Designing a nanobody against an EfeO-type cupredoxin-like protein

The target is an EfeO-type cupredoxin-like domain-containing protein from unclassified Gemmatimonadota, and the sequence used here may be a single domain of it. The site lies on loops that mix hydrophobic and polar residues.

Target sequence: MIVWLLMLLVVPKAPATTHTVEIRGMEFHPAVLTVAVGDTVVWINRDIVPHTATGHGRSRWDTGQLTQGQEGRYVARRAGETSYACTLHPTMHGKLIVR

Starting nanobody: QVQLQESGGGLVQAGGSLRLSCAASERTVIFAYMGWYRQAPGKEREFVATISYGGSTNYADSVKGRFTISRDNAKNTVYLQMNSLKPEDTAVYYCAAMRLVSGRWVDYWGQGTQVTVSS

This is the structural model for those sequences.
Amino acid sequence: MIVWLLMLLVVPKAPATTHTVEIRGMEFHPAVLTVAVGDTVVWINRDIVPHTATGHGRSRWDTGQLTQGQEGRYVARRAGETSYACTLHPTMHGKLIVR
Amino acid sequence: QVQLQESGGGLVQAGGSLRLSCAASERTVIFAYMGWYRQAPGKEREFVATISYGGSTNYADSVKGRFTISRDNAKNTVYLQMNSLKPEDTAVYYCAAMRLVSGRWVDYWGQGTQVTVSS
Repeated sequence: MIVWLLMLLVVPKAPATTHTVEIRGMEFHPAVLTVAVGDTVVWINRDIVPHTATGHGRSRWDTGQLTQGQEGRYVARRAGETSYACTLHPTMHGKLIVR
Repeated sequence: QVQLQESGGGLVQAGGSLRLSCAASERTVIFAYMGWYRQAPGKEREFVATISYGGSTNYADSVKGRFTISRDNAKNTVYLQMNSLKPEDTAVYYCAAMRLVSGRWVDYWGQGTQVTVSS
């Protein structure tokens, strides 16, 4: 009896990636960021004024107040789209797309 | 060319007070934000306080309740009243300002003034 062993090729999951959003000139750079589930997003404030990156809607994150040179981190655990803003400067908008 | 000049630094005993001033060289230039940063030896420069042209303030947690930022828009001057000073407040204090120039935000920095708080 010949047994055909089907080897299931397990494709390794891509390693988790860290993505950086710079906050400079009263803007998020990039303003729209796409990441994978499991990736980390880091906001770095380059402005002399404090900023936040505060998510709205389905995902609720808040870096809290970031002063110049400070970083805030968020691990993207769920797929979806989230608009976010600076709570100190409401005209500053960004979008995080998690796939 | 706009310059920022700090004054009012010095040596003070713990528990004492100092008032820092920072004047812009041009009175007609409008800064949307003015503020204070500090750098202790061997440490990175850190945020202390900012004030908007309209008077909205933000403070570092370490100074909230002890320090008060204010500005005189007619003199284009920002102040930092520092009360209940502690040895850990010892640093060079830098004035900073931010304004929009031709669609771009531009940062300005002073040269710094030394504050030393003795225990």

Numbering runs sequentially along each chain, without an antibody scheme. All structures and binding outcomes here come from computation, not measurement.

In the starting model, the nanobody's Tyr33 in CDR1 rests on target Met26 and Val49 and hydrogen-bonds to His89. Thr50 in CDR2 meets target Val49. In CDR3, Met98 spans target Met26, Asp47, Ile48 and Val49, Trp105 covers Gly25 and Met26, and Asp107 touches Ile48. From the framework, Tyr37 and Trp109 also contact target Ile48, while Phe47 lies against Pro50 and Thr67.

Substitutions are always in the nanobody. Each round builds on the best design so far, called the reference, and is compared with it.

Round 1 makes Thr28Ser and Met34Arg in CDR1 and comes out behind in the prediction. Neither original residue has a steady target contact, yet the variant cannot be placed reliably. Position 34 usually points into a nanobody's core, so arginine may disturb the fold.

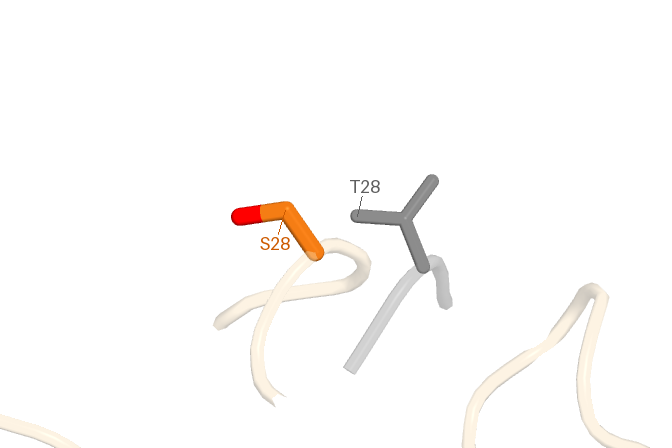
Thr28Ser is shown with no target residue near enough to draw; close-ups have old side chains in gray, new ones in orange and target residues in blue. These views use one predicted model apiece and draw its polar contacts as dashes; some don't hold up in repeat predictions, and the text doesn't count them.

Round 2 pairs Tyr59Met in CDR2 with Ala96Leu in CDR3 and is predicted to diminish binding sharply. Tyr59 only grazes target Gln65, as Ala96 does Ile48. The variant has no dependable pose, but leucine may be too large to sit beside Ile48.

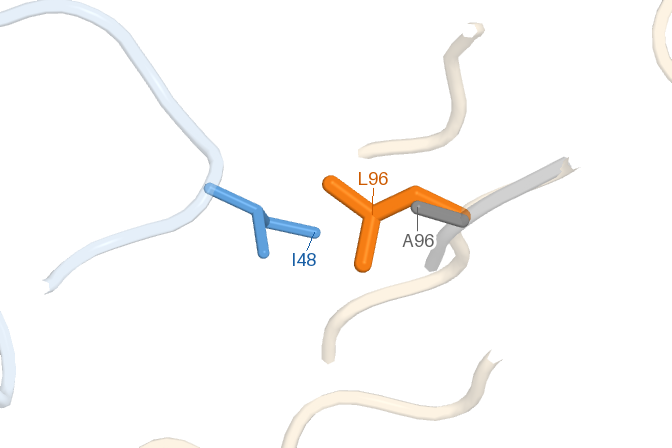
Ala96Leu is overlaid on the reference pose beside target Ile48.

Round 3 combines Tyr59Glu, Trp105Gln and Asp107Pro, and is predicted to be very damaging. No clear binding mode emerges. Glutamine lacks the broad ring that covers target Gly25 and Met26, and proline could distort CDR3 near target Ile48.

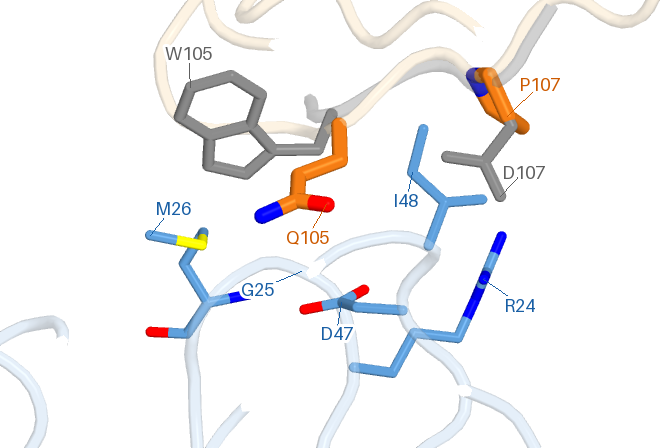
Trp105Gln and Asp107Pro are overlaid on the reference pose near target Gly25, Met26 and Ile48.

In round 4, Tyr33Ile, Thr50Tyr and Trp105Lys are predicted to destabilize the complex greatly. The new contacts are uncertain. Isoleucine cannot reproduce the hydrogen bond to target His89, tyrosine may crowd Val49, and lysine brings charge to the nonpolar surface at Met26.

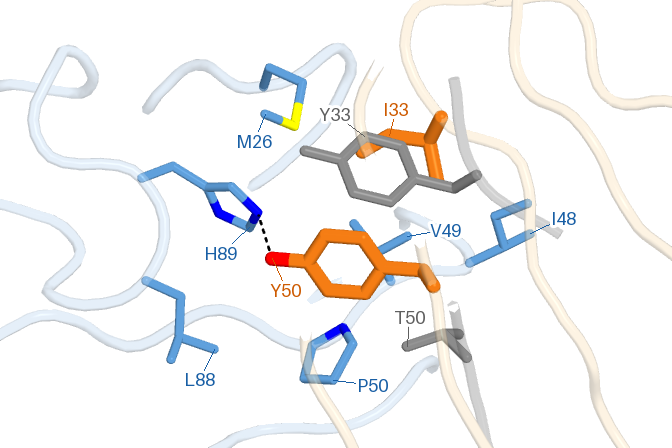
Thr50Tyr and Tyr33Ile appear with target Met26, Val49, Pro50 and His89.

Round 5 brings Ala97Val, Trp105Tyr and Asp107Trp into CDR3 and comes out behind in the prediction. Ala97 skims target Ile48 and Asp107 rests against it, so larger residues may crowd it. Tyrosine keeps an aromatic ring at position 105, perhaps limiting the harm, though there is no trustworthy pose to check.

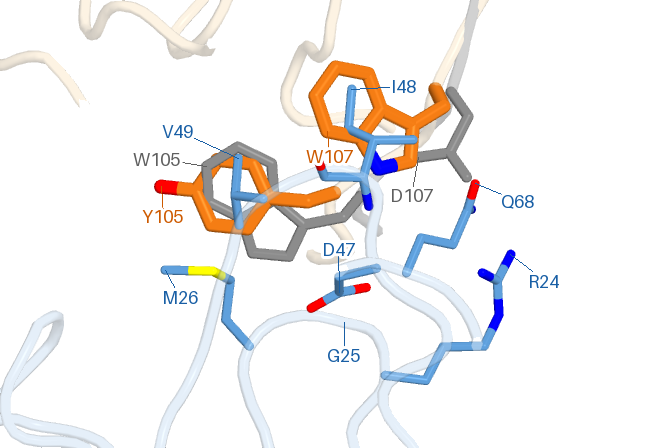
Trp105Tyr and Asp107Trp are overlaid on the reference pose near target Gly25, Met26 and Ile48.

Round 6, with Thr50Asn and Trp105His, falls far behind in the prediction. The complex is poorly defined. Both replacements are more polar, which plausibly suits neither target Val49 beside position 50 nor Met26 beside position 105.

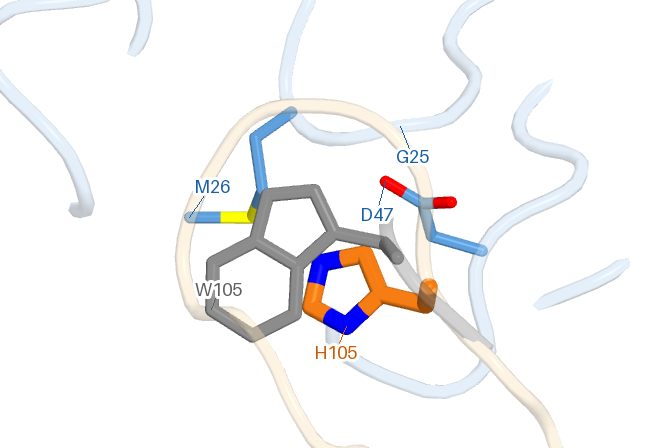
Trp105His is overlaid on the reference pose with target Gly25, Met26 and Asp47.

Round 7 joins Tyr33Trp to Trp105His and is predicted to diminish binding greatly. Tryptophan lacks the hydroxyl available to target His89, and histidine offers less surface to Gly25 and Met26. The arrangement is unresolved, but aromatic character alone seems insufficient.

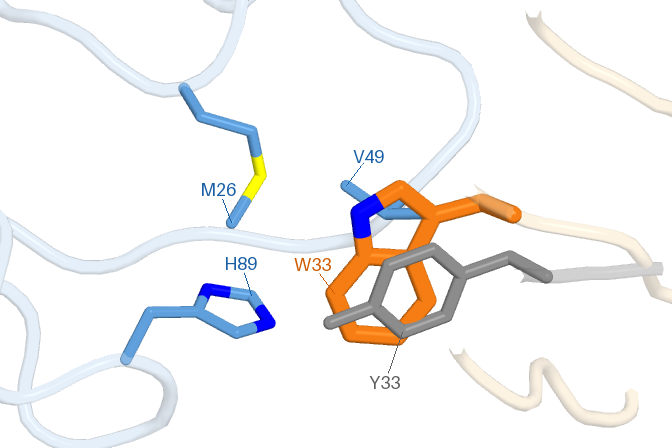
Tyr33Trp appears with target Met26, Val49 and His89.

In round 8, Tyr33Phe, Ala96Trp and Trp105Ser are predicted to be severely damaging. They remove the hydroxyl near target His89, add bulk beside Ile48 and take the ring away from Gly25 and Met26. No reliable pose results, and any of these could be responsible.

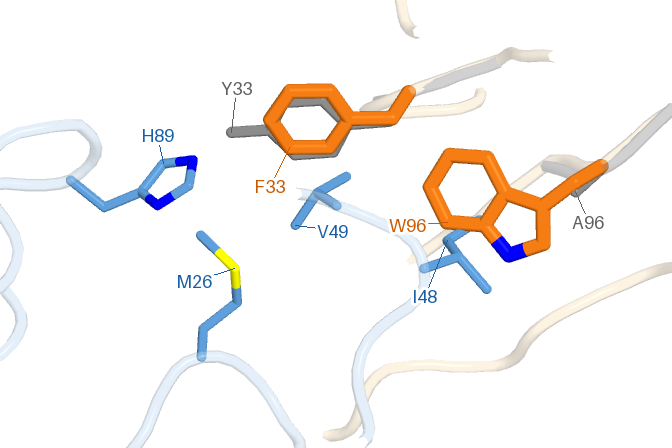
Tyr33Phe and Ala96Trp are overlaid on the reference pose near target Ile48, Val49 and His89.

Round 9 makes Tyr33Val, Asn58Val and Trp105Asn, and is predicted to destabilize the complex. Asn58 in CDR2 only brushes target Pro50, Gln65 and Leu88, and where valine would sit is unclear. Losing both aromatic residues around target Met26 is a plausible cause.

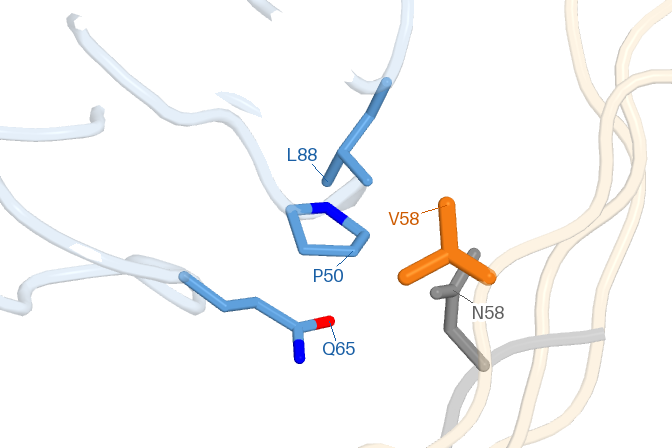
Asn58Val appears with target Pro50, Gln65 and Leu88.

Round 10 combines Thr50Arg, Tyr59Asp and Asp107Asn, and is predicted to boost binding greatly. Asn107 keeps the contact with target Ile48, adds packing against Asp47, and hydrogen-bonds to Asp47 and the Ile48 backbone. A neutral amide can donate hydrogen bonds where a carboxylate cannot, and it probably relieves repulsion from Asp47. Arg50 reaches target Pro50 as well as Val49, while Asp59 has no steady contact.

Elsewhere, Ala96 settles against target Ile48 and Trp109 gains Gln68, while Tyr33 loses target Met26 and Phe47 loses Pro50. No substitution can take sole credit, and all three carry forward as this design replaces the starting nanobody as the reference.

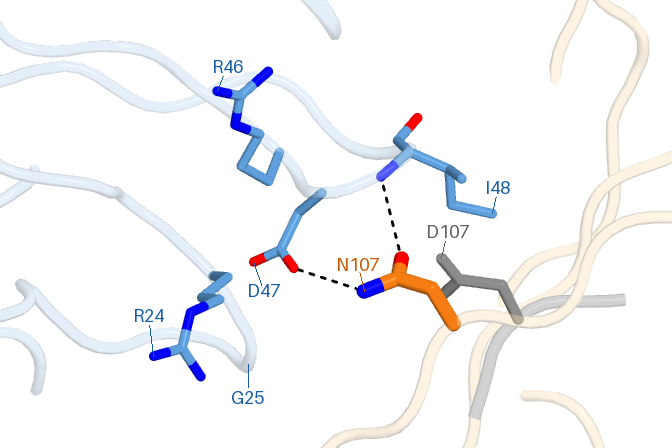
Asp107Asn appears with target Arg46, Asp47 and Ile48.

Round 11 introduces Ala96Trp, Met98His and Asn107Phe, and comes out far behind in the prediction. All three positions contact target Ile48 in the reference, and rigid rings may not fit around it. The variant's placement is uncertain, but phenylalanine cannot supply the amide's hydrogen bonds.

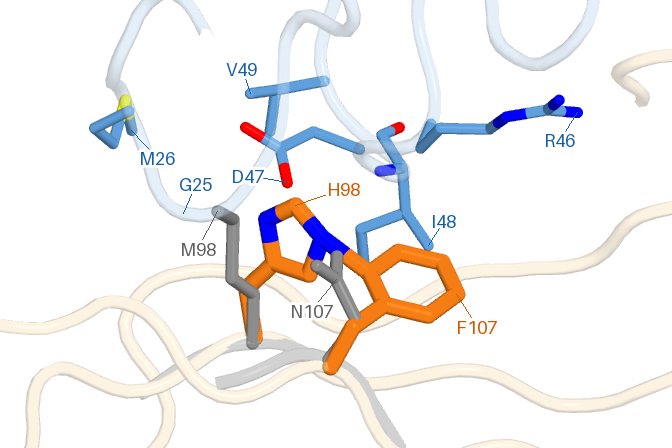
Met98His and Asn107Phe are overlaid on the reference pose near target Met26, Asp47 and Ile48.

In round 12, Arg50Thr and Asn107Val are predicted to destabilize the complex severely. No convincing pose is found. Threonine has less reach toward target Val49 and Pro50, and valine's side chain cannot hydrogen-bond to Asp47 or the Ile48 backbone.

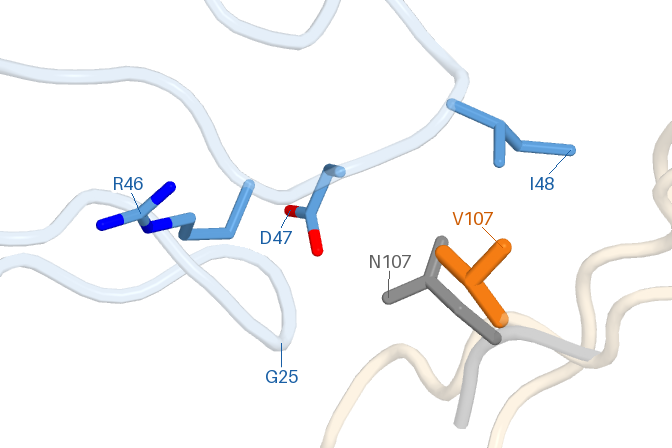
Asn107Val is overlaid on the reference pose beside target Arg46, Asp47 and Ile48.

Round 13, with Tyr33Leu, Arg50Tyr and Trp105Arg, is predicted to be very damaging. The first two reshape side chains that rest on target Val49, and the third puts a charge where a ring covers Gly25 and Met26. Poorer packing is likely, although the new contacts cannot be assigned.

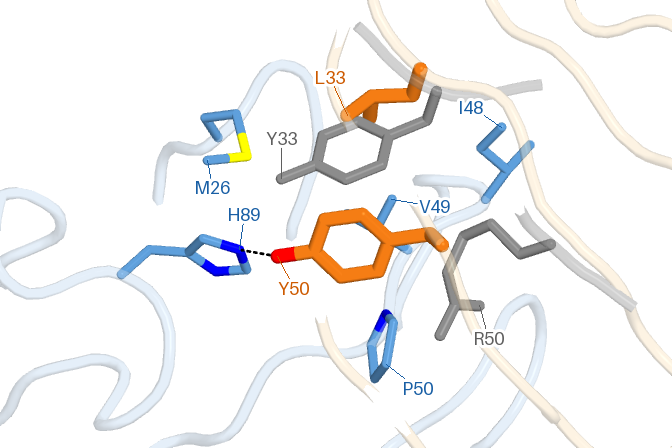
Arg50Tyr and Tyr33Leu appear with target Met26, Val49 and Pro50.

Round 14 pairs Arg50Met with Met98Ile and is predicted to diminish binding sharply. The variant has no settled pose. Branched isoleucine may fail to follow target Met26, Asp47, Ile48 and Val49 as flexible methionine does, though replacing arginine beside Val49 and Pro50 could also matter.

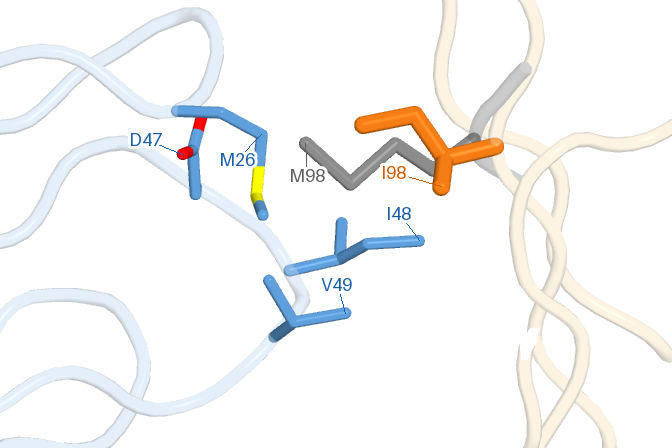
Met98Ile appears with target Met26, Asp47, Ile48 and Val49.

Round 15 makes Arg50Thr and Asn58Ile and comes out ahead in the prediction. Asn58 has no steady contact in the reference, whereas Ile58 lies against target Pro50 and Leu88, a nonpolar patch suited to an aliphatic side chain. Thr50 touches target Ile48 in place of arginine's Val49 and Pro50.

Tyr33 regains target Met26, and framework Tyr37 and Arg45 form hydrogen bonds with target Gln68, Tyr37 to its backbone. Met98 loses target Val49, and Asn107 trades its earlier hydrogen-bond partners for the target's Arg46 backbone. Since Arg50Thr also occurs in round 12, Asn107Val looks the likelier problem there, unless Ile58 compensates here. Both substitutions enter the new reference.

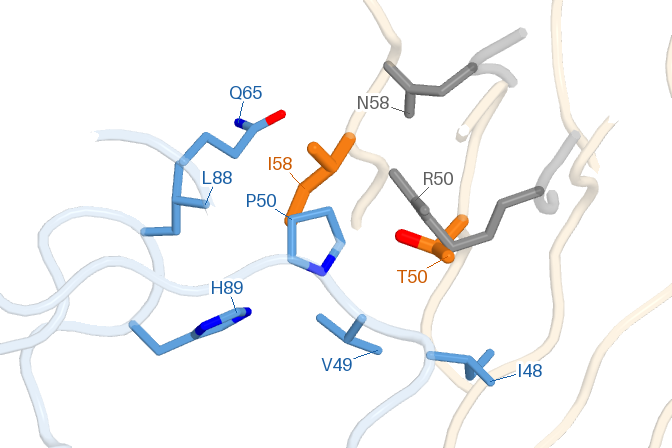
Arg50Thr and Asn58Ile appear with target Ile48, Val49, Pro50 and Leu88.

In round 16, Thr50Met, Trp105His and Asn107Lys fall far behind in the prediction. The geometry is uncertain, but methionine may crowd target Ile48, histidine may cover Gly25 less well, and lysine brings a positive charge near Arg46.

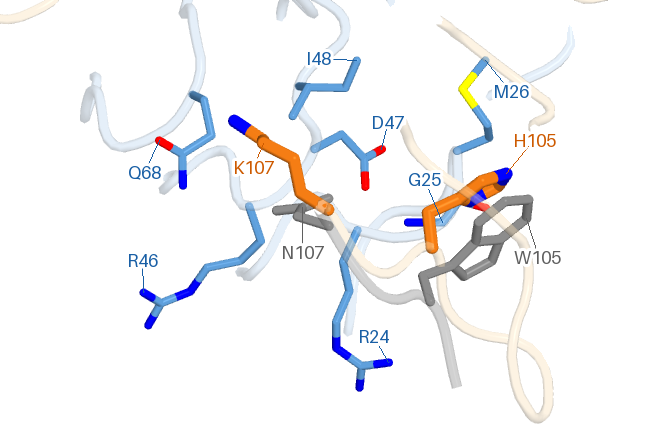
Asn107Lys and Trp105His are overlaid on the reference pose near target Gly25, Arg46 and Ile48.

Round 17 combines Ala96Ser with Asn107Asp and is predicted to destabilize the complex greatly. The nanobody cannot be positioned with confidence. Restoring a negative charge near target Asp47 fits the repulsion proposed in round 10, but serine's hydroxyl beside nonpolar Ile48 may contribute.

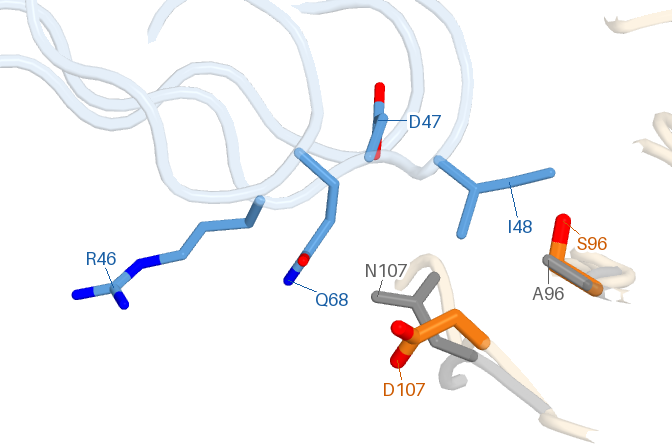
Asn107Asp and Ala96Ser are overlaid on the reference pose beside target Arg46, Asp47 and Ile48.

Round 18 introduces Tyr33Asn, Thr50Ser and Met98Phe, and is predicted to be highly damaging. No dependable structure emerges. The first two remove carbon surface that meets target Met26, Val49 and Ile48, while phenylalanine may be too rigid beside Asp47 and Ile48.

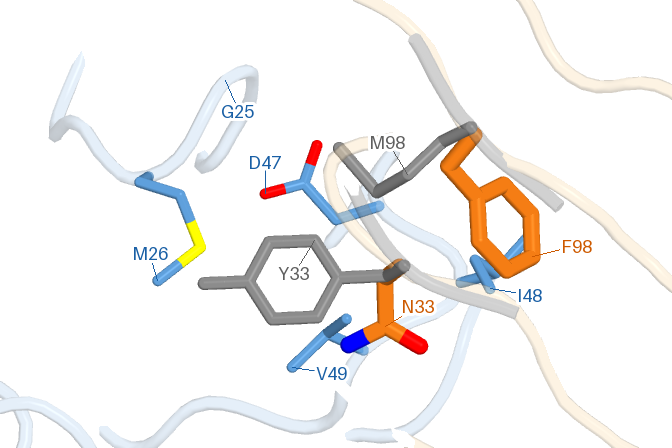
Met98Phe and Tyr33Asn are overlaid on the reference pose near target Met26, Ile48 and Val49.

In round 19, Tyr33Ser and Met98Leu are predicted to diminish binding greatly. Where Tyr33 rests on target Met26 and Val49, serine only grazes Ile48 and Val49. Leu98 keeps target Ile48 but loses Asp47. This thinner packing probably explains the result.

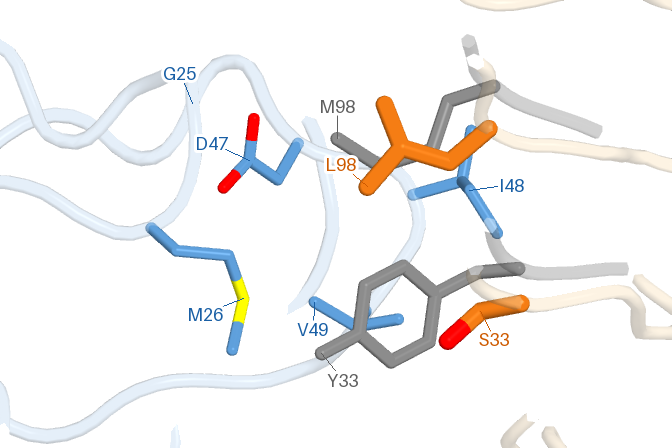
Met98Leu and Tyr33Ser appear with target Met26, Asp47, Ile48 and Val49.

The best design overall is that of round 15. It differs from the start by Asn58Ile, Tyr59Asp and Asp107Asn, since position 50 returns to threonine. It comes out far ahead of the start in the prediction, and its interface is modelled with moderate confidence.

Final nanobody: QVQLQESGGGLVQAGGSLRLSCAASERTVIFAYMGWYRQAPGKEREFVATISYGGSTIDADSVKGRFTISRDNAKNTVYLQMNSLKPEDTAVYYCAAMRLVSGRWVNYWGQGTQVTVSS

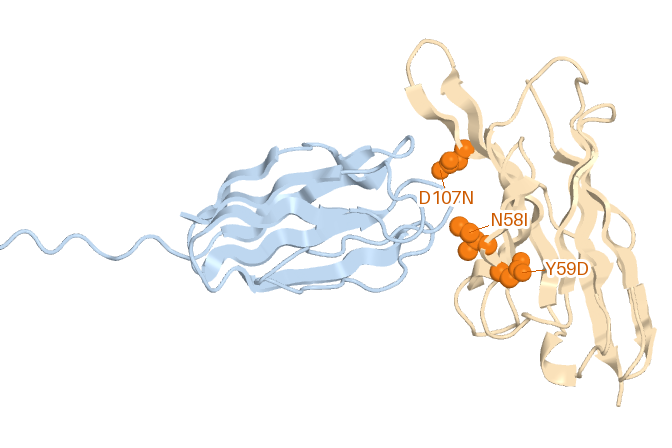
The final complex has the target in pale blue and the nanobody in pale orange, with side chains that differ from the start as orange spheres.

The predictions favor a binder that surrounds target Ile48, here with Tyr37, Thr50, Ala96, Met98, Asn107 and Trp109. Framework Tyr37, Arg45 and Trp109 also engage target Gln68, and Phe47 meets Pro50 and Thr67. Because substitutions always come in groups, the preferences at single positions are inferences.

On the nanobody, the favored pattern is a neutral amide at 107 beside target Arg46 to Ile48, an aliphatic residue at 58 against Pro50 and Leu88, a small alanine at 96 and a flexible methionine at 98. Tyr33 and Trp105 supply broad rings for target Met26, Val49 and Gly25. Position 50 accommodates threonine or arginine depending on context, and Asp59 is carried along without an evident contact. The predictions disfavor designs that put charge or a hydrophobic residue at 107, add bulk or polarity at 96, or replace Tyr33, Met98 or Trp105, even with similar side chains.